The target is RsfS, a bacterial ribosomal silencing factor. Its binding site spans several strands, the loops beside them and a helical stretch, mixing hydrophobic side chains with acidic ones.

Target sequence: MEERELLRKIIGLLDDKKGEDIVAFKINEVSSLADYILICTANSEVHARALAETLIEEMKKKGVSYIAVEGKENSQWICVDYGEIIVHIMTAASREFYHLESIWGACEKITSESIDVGK

Starting binder, a helical minibinder of 92 residues: SARDAMIAYRLAFTQFLIFASENIEKLKDPKPLIKLLERFAKKAAKEVMKKIDPSLSAKERKKQIKKEVEKYAEEHRDEFMKELEEIIKAQQ

Co-folded model of the target and the binder:
């Protein structure tokens, strides 16, 4: 599956399950960490856990397995690593506290609206 | 393995990013911090991989990697924060 198509599917899954403020940053020009960092807000720890579990299950059905999952024990910030796309699912409080978006602020920003525009 | 080393690198990057999190907004340009994170994370992954028992299962190796990355990051936290302060000062 192409990387951009994988990104689109992840965004769609999170949006369908009421993930909020979903944004991805194309970081490949500034970092070797990944090609995309995706950040999604959950409304609670329970919701964050549900989003992560649903994401993992649905991607597995599509033949896509994660490399690593971190933060299940502390559901304020869950990280699901798909290799070239790293997905952060965070409560609003965690997202505001850690300011992850600030480090990627100069990168191309992709949202659920803008990912469809490139069709 | 290359997969284990990449896991270690990404875990370490995240740990150092957490240490930096309250200071990110002090930076006018985040690129020096991104490079600092990469440098510390690459070294952490290299040192952690020396300690991983290759005979363990993939699941157990991942658990060991996580433990060793957390230990390494805490041991090098002060050094990392000192370099971050230098970056902040340079942008003043």
């Amino acid at each position: 599956m192409e990387e951009r198509e994988l990104l689109r599917k992840i965004i769609g899954l999170l949006d369908d399950k009421k993930g909020e403020d979903i944004v991805a940053f194309k970081i490949n020009e500034v970092s070797s960490l990944a090609d995309y960092i995706l950040i999604c807000t959950a409304n609670s720890e329970v919701h964050a856990r549900a989003l992560a579990e649903t994401l993992i299950e649905e991607m597995k059905k599509k033949g896509v397995s994660y490399i690593a999952v971190e933060g299940k024990e502390n559901s304020q910030w869950i990280c699901v690593d798909y290799g070239e796309i790293i997905v952060h699912i965070m409560t609003a409080a965690s997202r505001e506290f850690y300011h992850l978006e600030s480090i990627w602020g100069a990168c191309e920003k992709i949202t659920s609206e803008s990912i469809d525009v490139g069709k | 393995s290359a997969r284990d080393a990449m896991i270690a690198y990404r875990l370490a990057f995240t740990q150092f990013l957490i240490f930096a999190s309250e200071n990110i907004e002090k930076l006018k340009d985040p690129k020096p911090l991104i490079k600092l994170l990469e440098r510390f994370a690459k070294k952490a992954a290299k040192e952690v991989m020396k300690k991983i028992d290759p005979s363990l299962s993939a699941k157990e190796r991942k658990k060991q990697i996580k433990k060793e990355v957390e230990k390494y990051a805490e041991e090098h936290r002060d050094e990392f924060m000192k370099e971050l302060e230098e970056i902040i000062k340079a942008q003043q």

None of these binders has been made or tested, so all structures and binding effects are predictions. Each mutant is compared with the parent, the best design so far, and a change is carried forward only where stated.

We begin in the binder's first helix with p.Ile7Leu, where isoleucine rests against the target's Ile67. Against the parent, this mutant loses on predicted affinity. Leucine only grazes target residues Ile67 and Ala68, and the binder's Arg3 stops packing against Ile67. The two side chains are isomers, so shape probably makes the difference.

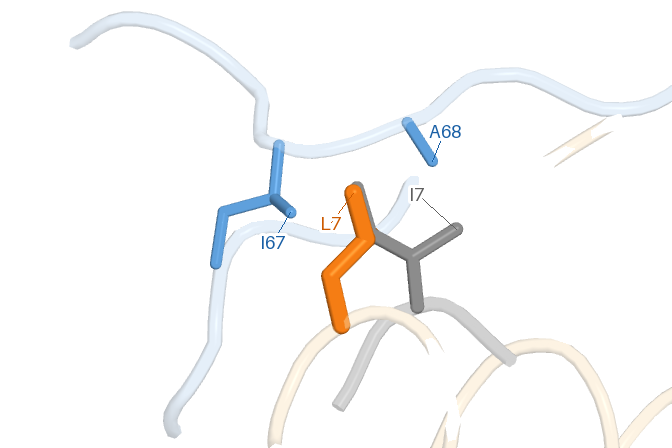
The p.Ile7Leu change beside target residues Ile67 and Ala68, with the old side chain gray, the new one orange and the target's residues blue. Throughout, dashed lines are the polar contacts of just the one model drawn; some don't hold up in repeat predictions, and the text doesn't count them.

One turn along, p.Arg10Trp replaces an arginine that forms a salt bridge with the target's Asp81, hydrogen-bonds to its backbone at Leu33 and Gly83, and touches its Ile86. For predicted binding, the change is very harmful. Tryptophan cannot be placed reliably, but a bulky, neutral ring seems unlikely to reproduce that polar network.

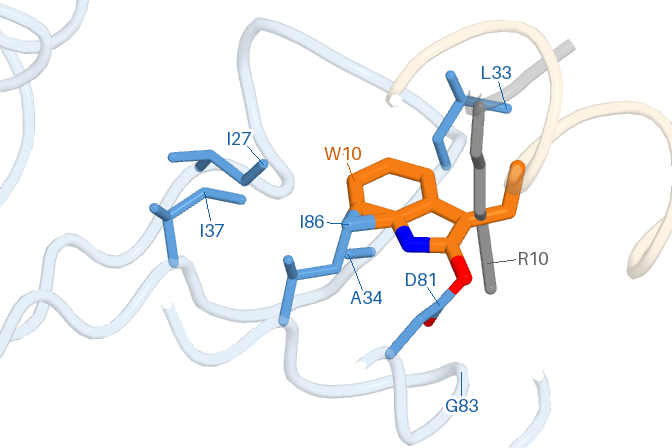
The p.Arg10Trp change near target residues Leu33, Asp81, Gly83 and Ile86.

In the loop after the first helix, p.Glu25Leu swaps out a glutamate that just brushes the target's His99. Introduced into the parent, it produces a predicted gain in binding and is kept. Leucine settles against His99, probably offering the ring a better nonpolar surface.

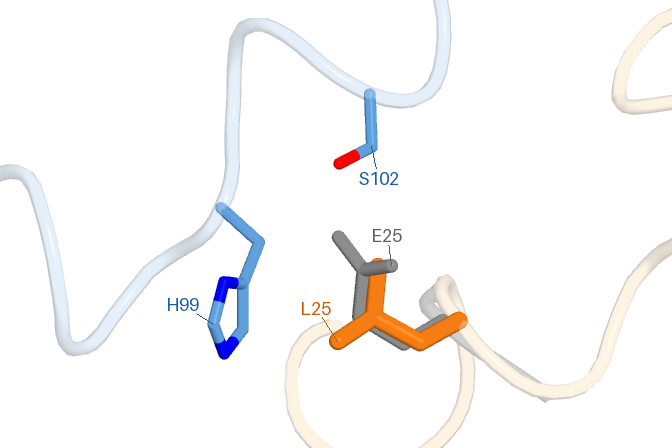
The p.Glu25Leu change with target residues His99 and Ser102.

On the binder's third helix, p.Lys66Met replaces a lysine paired with the target's Glu70. The mutant loses heavily to the parent on computed affinity. Methionine still touches Glu70 but cannot form a salt bridge, which suggests that the charge matters here.

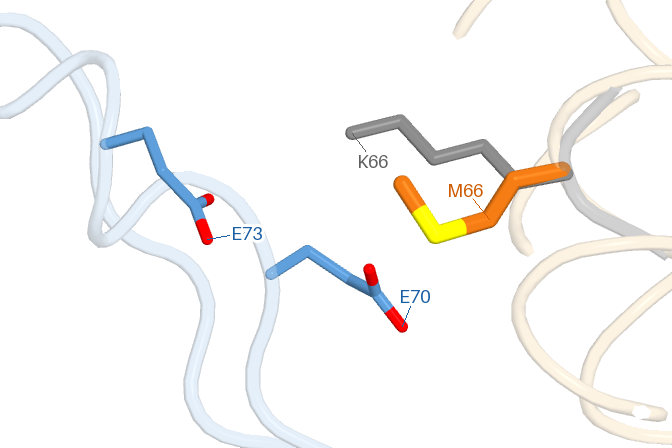
The p.Lys66Met change beside target residues Glu70 and Glu73.

Back in the first helix, p.Leu17Val shortens a side chain lying against the target's Leu100 and Ile103. The change is predicted to benefit binding and joins Leu25 in the parent. Valine keeps only the Ile103 contact. A smaller residue may let the helix sit more comfortably, though the contacts alone don't explain the gain.

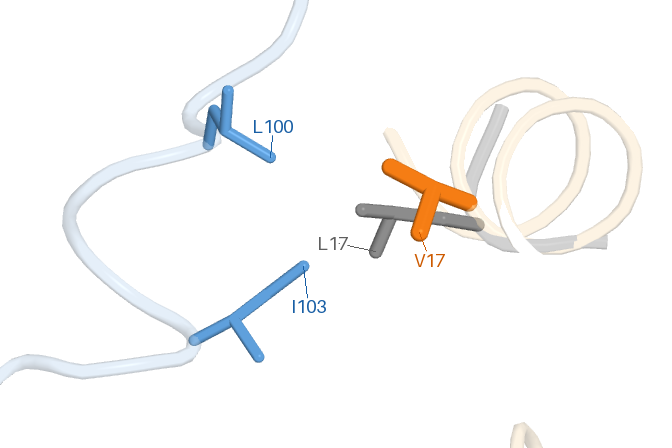
The p.Leu17Val change with target residues Leu100 and Ile103.

Further along that helix, p.Ser21Asp alters a serine nestled against the target's Tyr98. It produces a large loss in modelled binding. Aspartate leaves Tyr98 and only skims the target's Phe97 and His99, while binder residues Ile7, Ile24 and Lys66 also lose contacts. A negative charge is probably costly to bury against this aromatic patch.

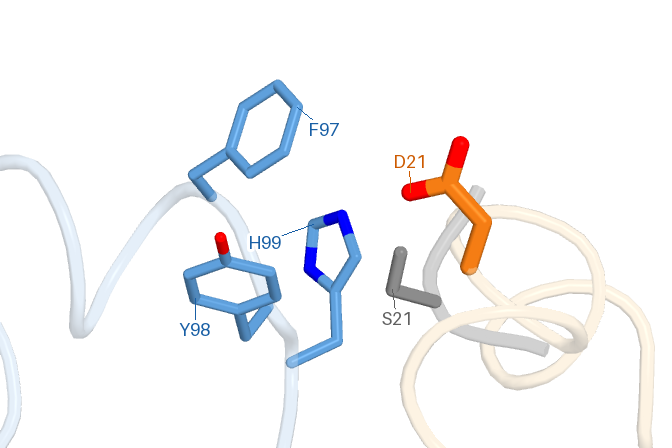
The p.Ser21Asp change near target residues Phe97, Tyr98 and His99.

Also in the first helix, p.Ile18Phe puts a ring where isoleucine meets the target's Trp77 and Tyr98. This mutant falls far behind the parent on predicted affinity. Phenylalanine finds no lasting contact, and the binder's Lys66 loses a salt bridge to the target's Glu73. The ring may be too large for the space.

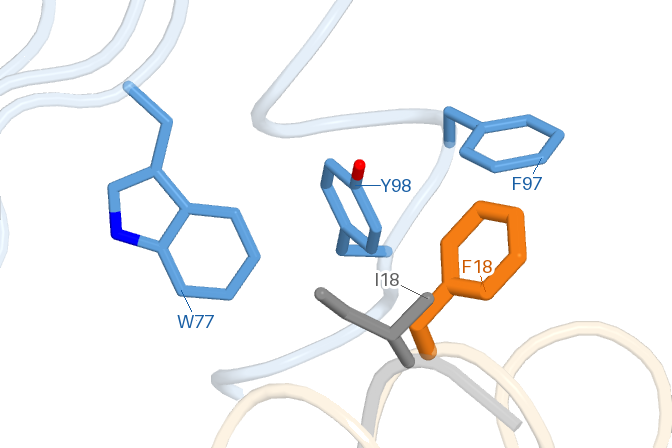
The p.Ile18Phe change among target residues Trp77, Phe97 and Tyr98.

In the second helix, p.Lys42Gln removes the charge from a residue that hardly reaches the target's Ser32. For computed binding, it is inconsequential. Glutamine makes the same glancing contact, as might be expected at the interface's edge.

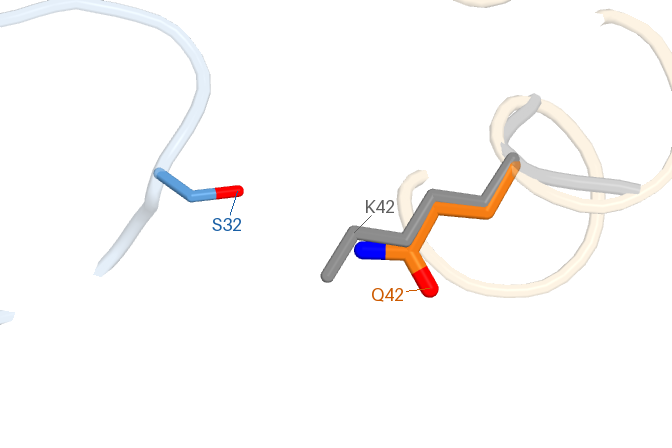
The p.Lys42Gln change beside target residue Ser32.

With p.Phe13Met, a flexible chain replaces a first-helix ring seated against the target's Leu33 and Trp104. The change produces a steep drop in predicted binding. Methionine holds neither contact steadily, and the bridge from binder Lys66 to target Glu73 disappears. Hydrophobicity alone is apparently not enough here.

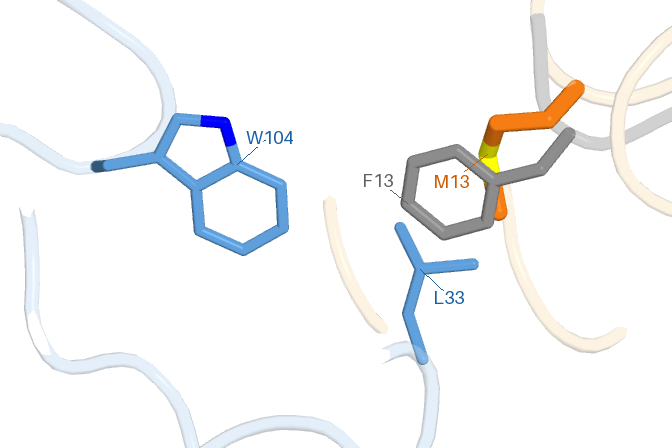
The p.Phe13Met change with target residues Leu33 and Trp104.

Near the start of the first helix, p.Met6Arg replaces a methionine in faint contact with the target's Ile67. The mutant wins on predicted affinity and becomes the parent. Arg6 forms a salt bridge with the target's Asp81, lies against its Ile67 and Gly83, and takes over the backbone hydrogen bonds to Leu33 and Gly83 from the binder's Arg10. Arg10 keeps its own bridge to Asp81 and now reaches the target's Glu70 and Cys79. The gain plausibly comes from two arginines sharing this acidic patch.

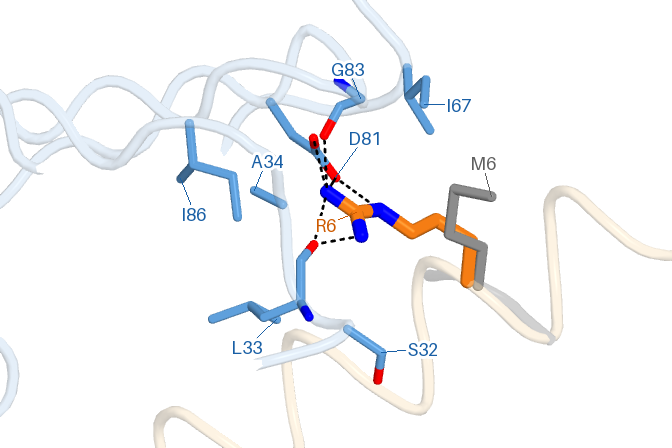
The p.Met6Arg change near target residues Leu33, Ile67, Asp81 and Gly83.

On the third helix, p.Lys62Arg exchanges a lysine that hydrogen-bonds to the target's Val69 backbone and pairs with its Glu70. The effect on modelled binding is negligible. Arginine makes no persistent contact, so the lysine's interactions may contribute little, or a nearby positive charge may suffice.

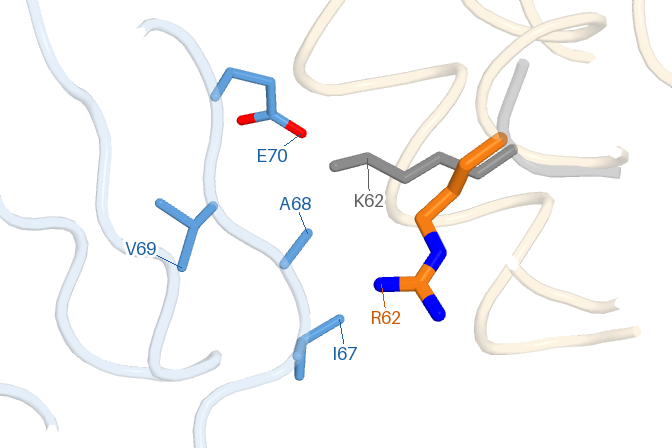
The p.Lys62Arg change beside target residues Ile67, Ala68, Val69 and Glu70.

Returning to the binder ring that meets the target's Leu33 and Trp104, p.Phe13His supplies a smaller, more polar side chain. It produces no net change in predicted binding. Histidine retains both contacts, while the binder's Lys42 gains a hydrogen bond to target Ser32 and its Ile7 slips off target Ile67. Taken with the methionine result, this points to a need for a flat ring.

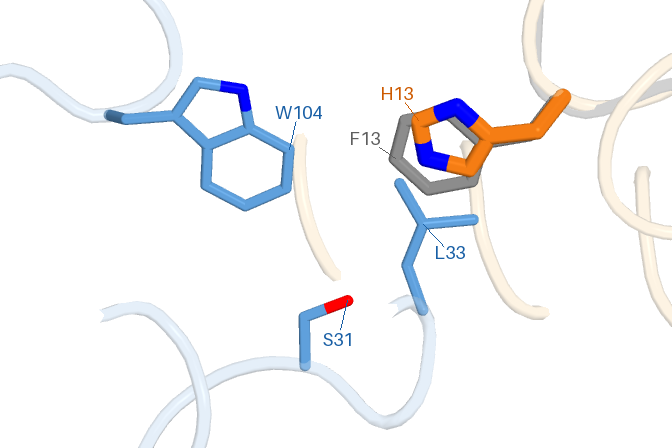
The p.Phe13His change with target residues Ser31, Leu33 and Trp104.

Early in the second helix, p.Pro30Leu replaces a proline resting on the target's Ile103. The mutant ties with the parent on computed affinity. Leucine also touches Ile103, but the binder's Leu37 no longer does, so any benefit from the larger side chain may cancel out.

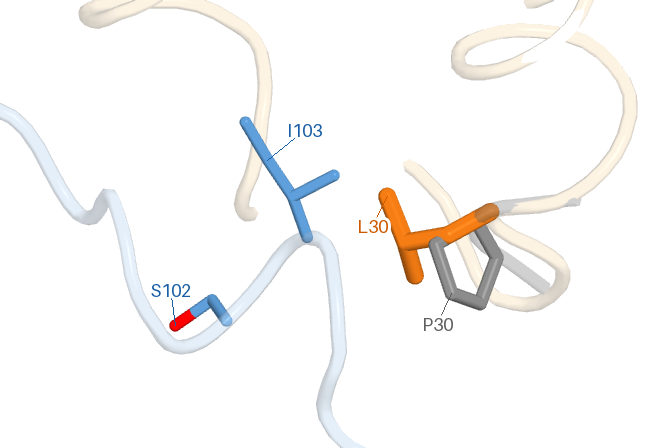
The p.Pro30Leu change near target residues Ser102 and Ile103.

The change p.Ile18Val trims the first-helix isoleucine that contacts the target's Trp77 and Tyr98. It is predicted to make little difference to binding. Valine keeps Tyr98 and lets go of Trp77. Set beside phenylalanine, it suggests that this position tolerates a little less bulk much better than more.

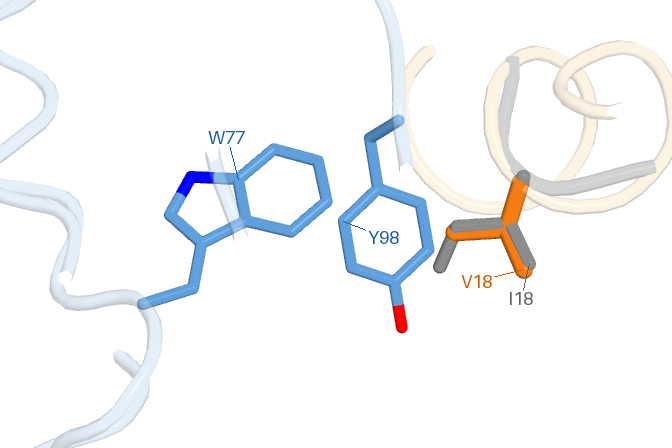
The p.Ile18Val change beside target residues Trp77 and Tyr98.

With p.Arg6Leu, the first helix exchanges an arginine that engages the target's Asp81 and the backbone of its Leu33 and Gly83. This produces a loss in expected binding. Leucine only grazes the target's Ile67, and the binder's Arg10 returns to those backbone bonds, leaving target Glu70 and Cys79. The arrangement resembles the one with methionine, supporting the idea that arginine's charged tip is what helps.

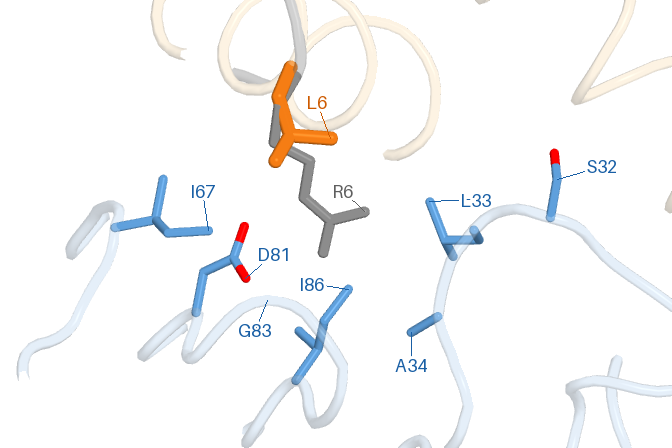
The p.Arg6Leu change near target residues Leu33, Ile67, Asp81 and Gly83.

In the second helix, p.Pro30Met again replaces the proline that touches the target's Ile103. The mutant is level with the parent on predicted affinity. Methionine reaches target Ser102 as well as Ile103, but the binder's Leu37 loses its Ile103 contact, probably another even trade.

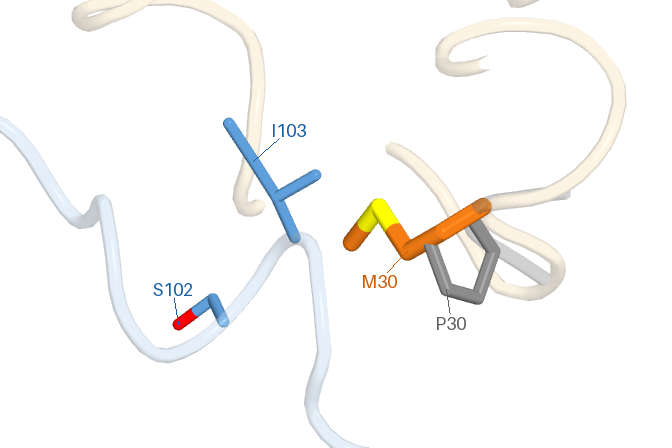
The p.Pro30Met change with target residues Ser102 and Ile103.

The best design of the series carries p.Met6Arg, p.Leu17Val and p.Glu25Leu. Its interface is confidently modelled, and it is predicted to bind far better than the starting binder.

Final sequence: SARDARIAYRLAFTQFVIFASENILKLKDPKPLIKLLERFAKKAAKEVMKKIDPSLSAKERKKQIKKEVEKYAEEHRDEFMKELEEIIKAQQ

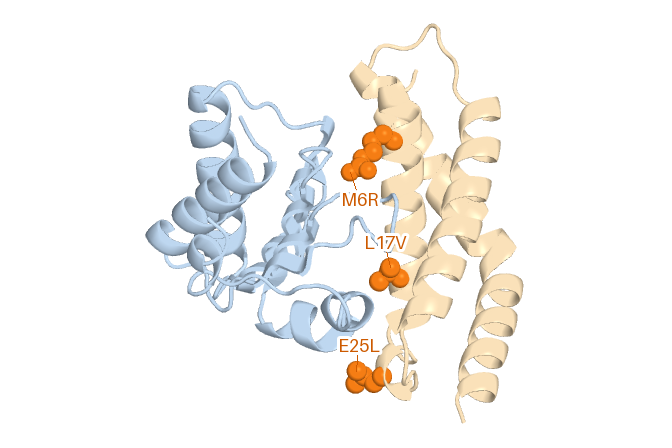
The whole final complex, with the target pale blue, the binder pale orange and the side chains that differ from the start as orange spheres.

Against RsfS, the predictions favor positive charge facing the target's Asp81 and Glu70. That means arginines at binder positions 6 and 10, and lysine over methionine at 66, although the Lys66 salt bridge is not among the final design's contacts. Along the rest of the first helix, they favor a flat ring at 13 against the target's Leu33 and Trp104, compact branched side chains at 17 and 18, and a small, neutral serine at 21. In the following loop, leucine at 25 suits the target's His99.

Binder positions 30, 42 and 62 accept the substitutions tried without a clear gain. The changes to avoid, going by the predictions, are removing the charge at 6, 10 or 66, placing an acid at 21, crowding 18 with a large ring, trading the ring at 13 for a flexible chain, and swapping isoleucine for leucine at 7.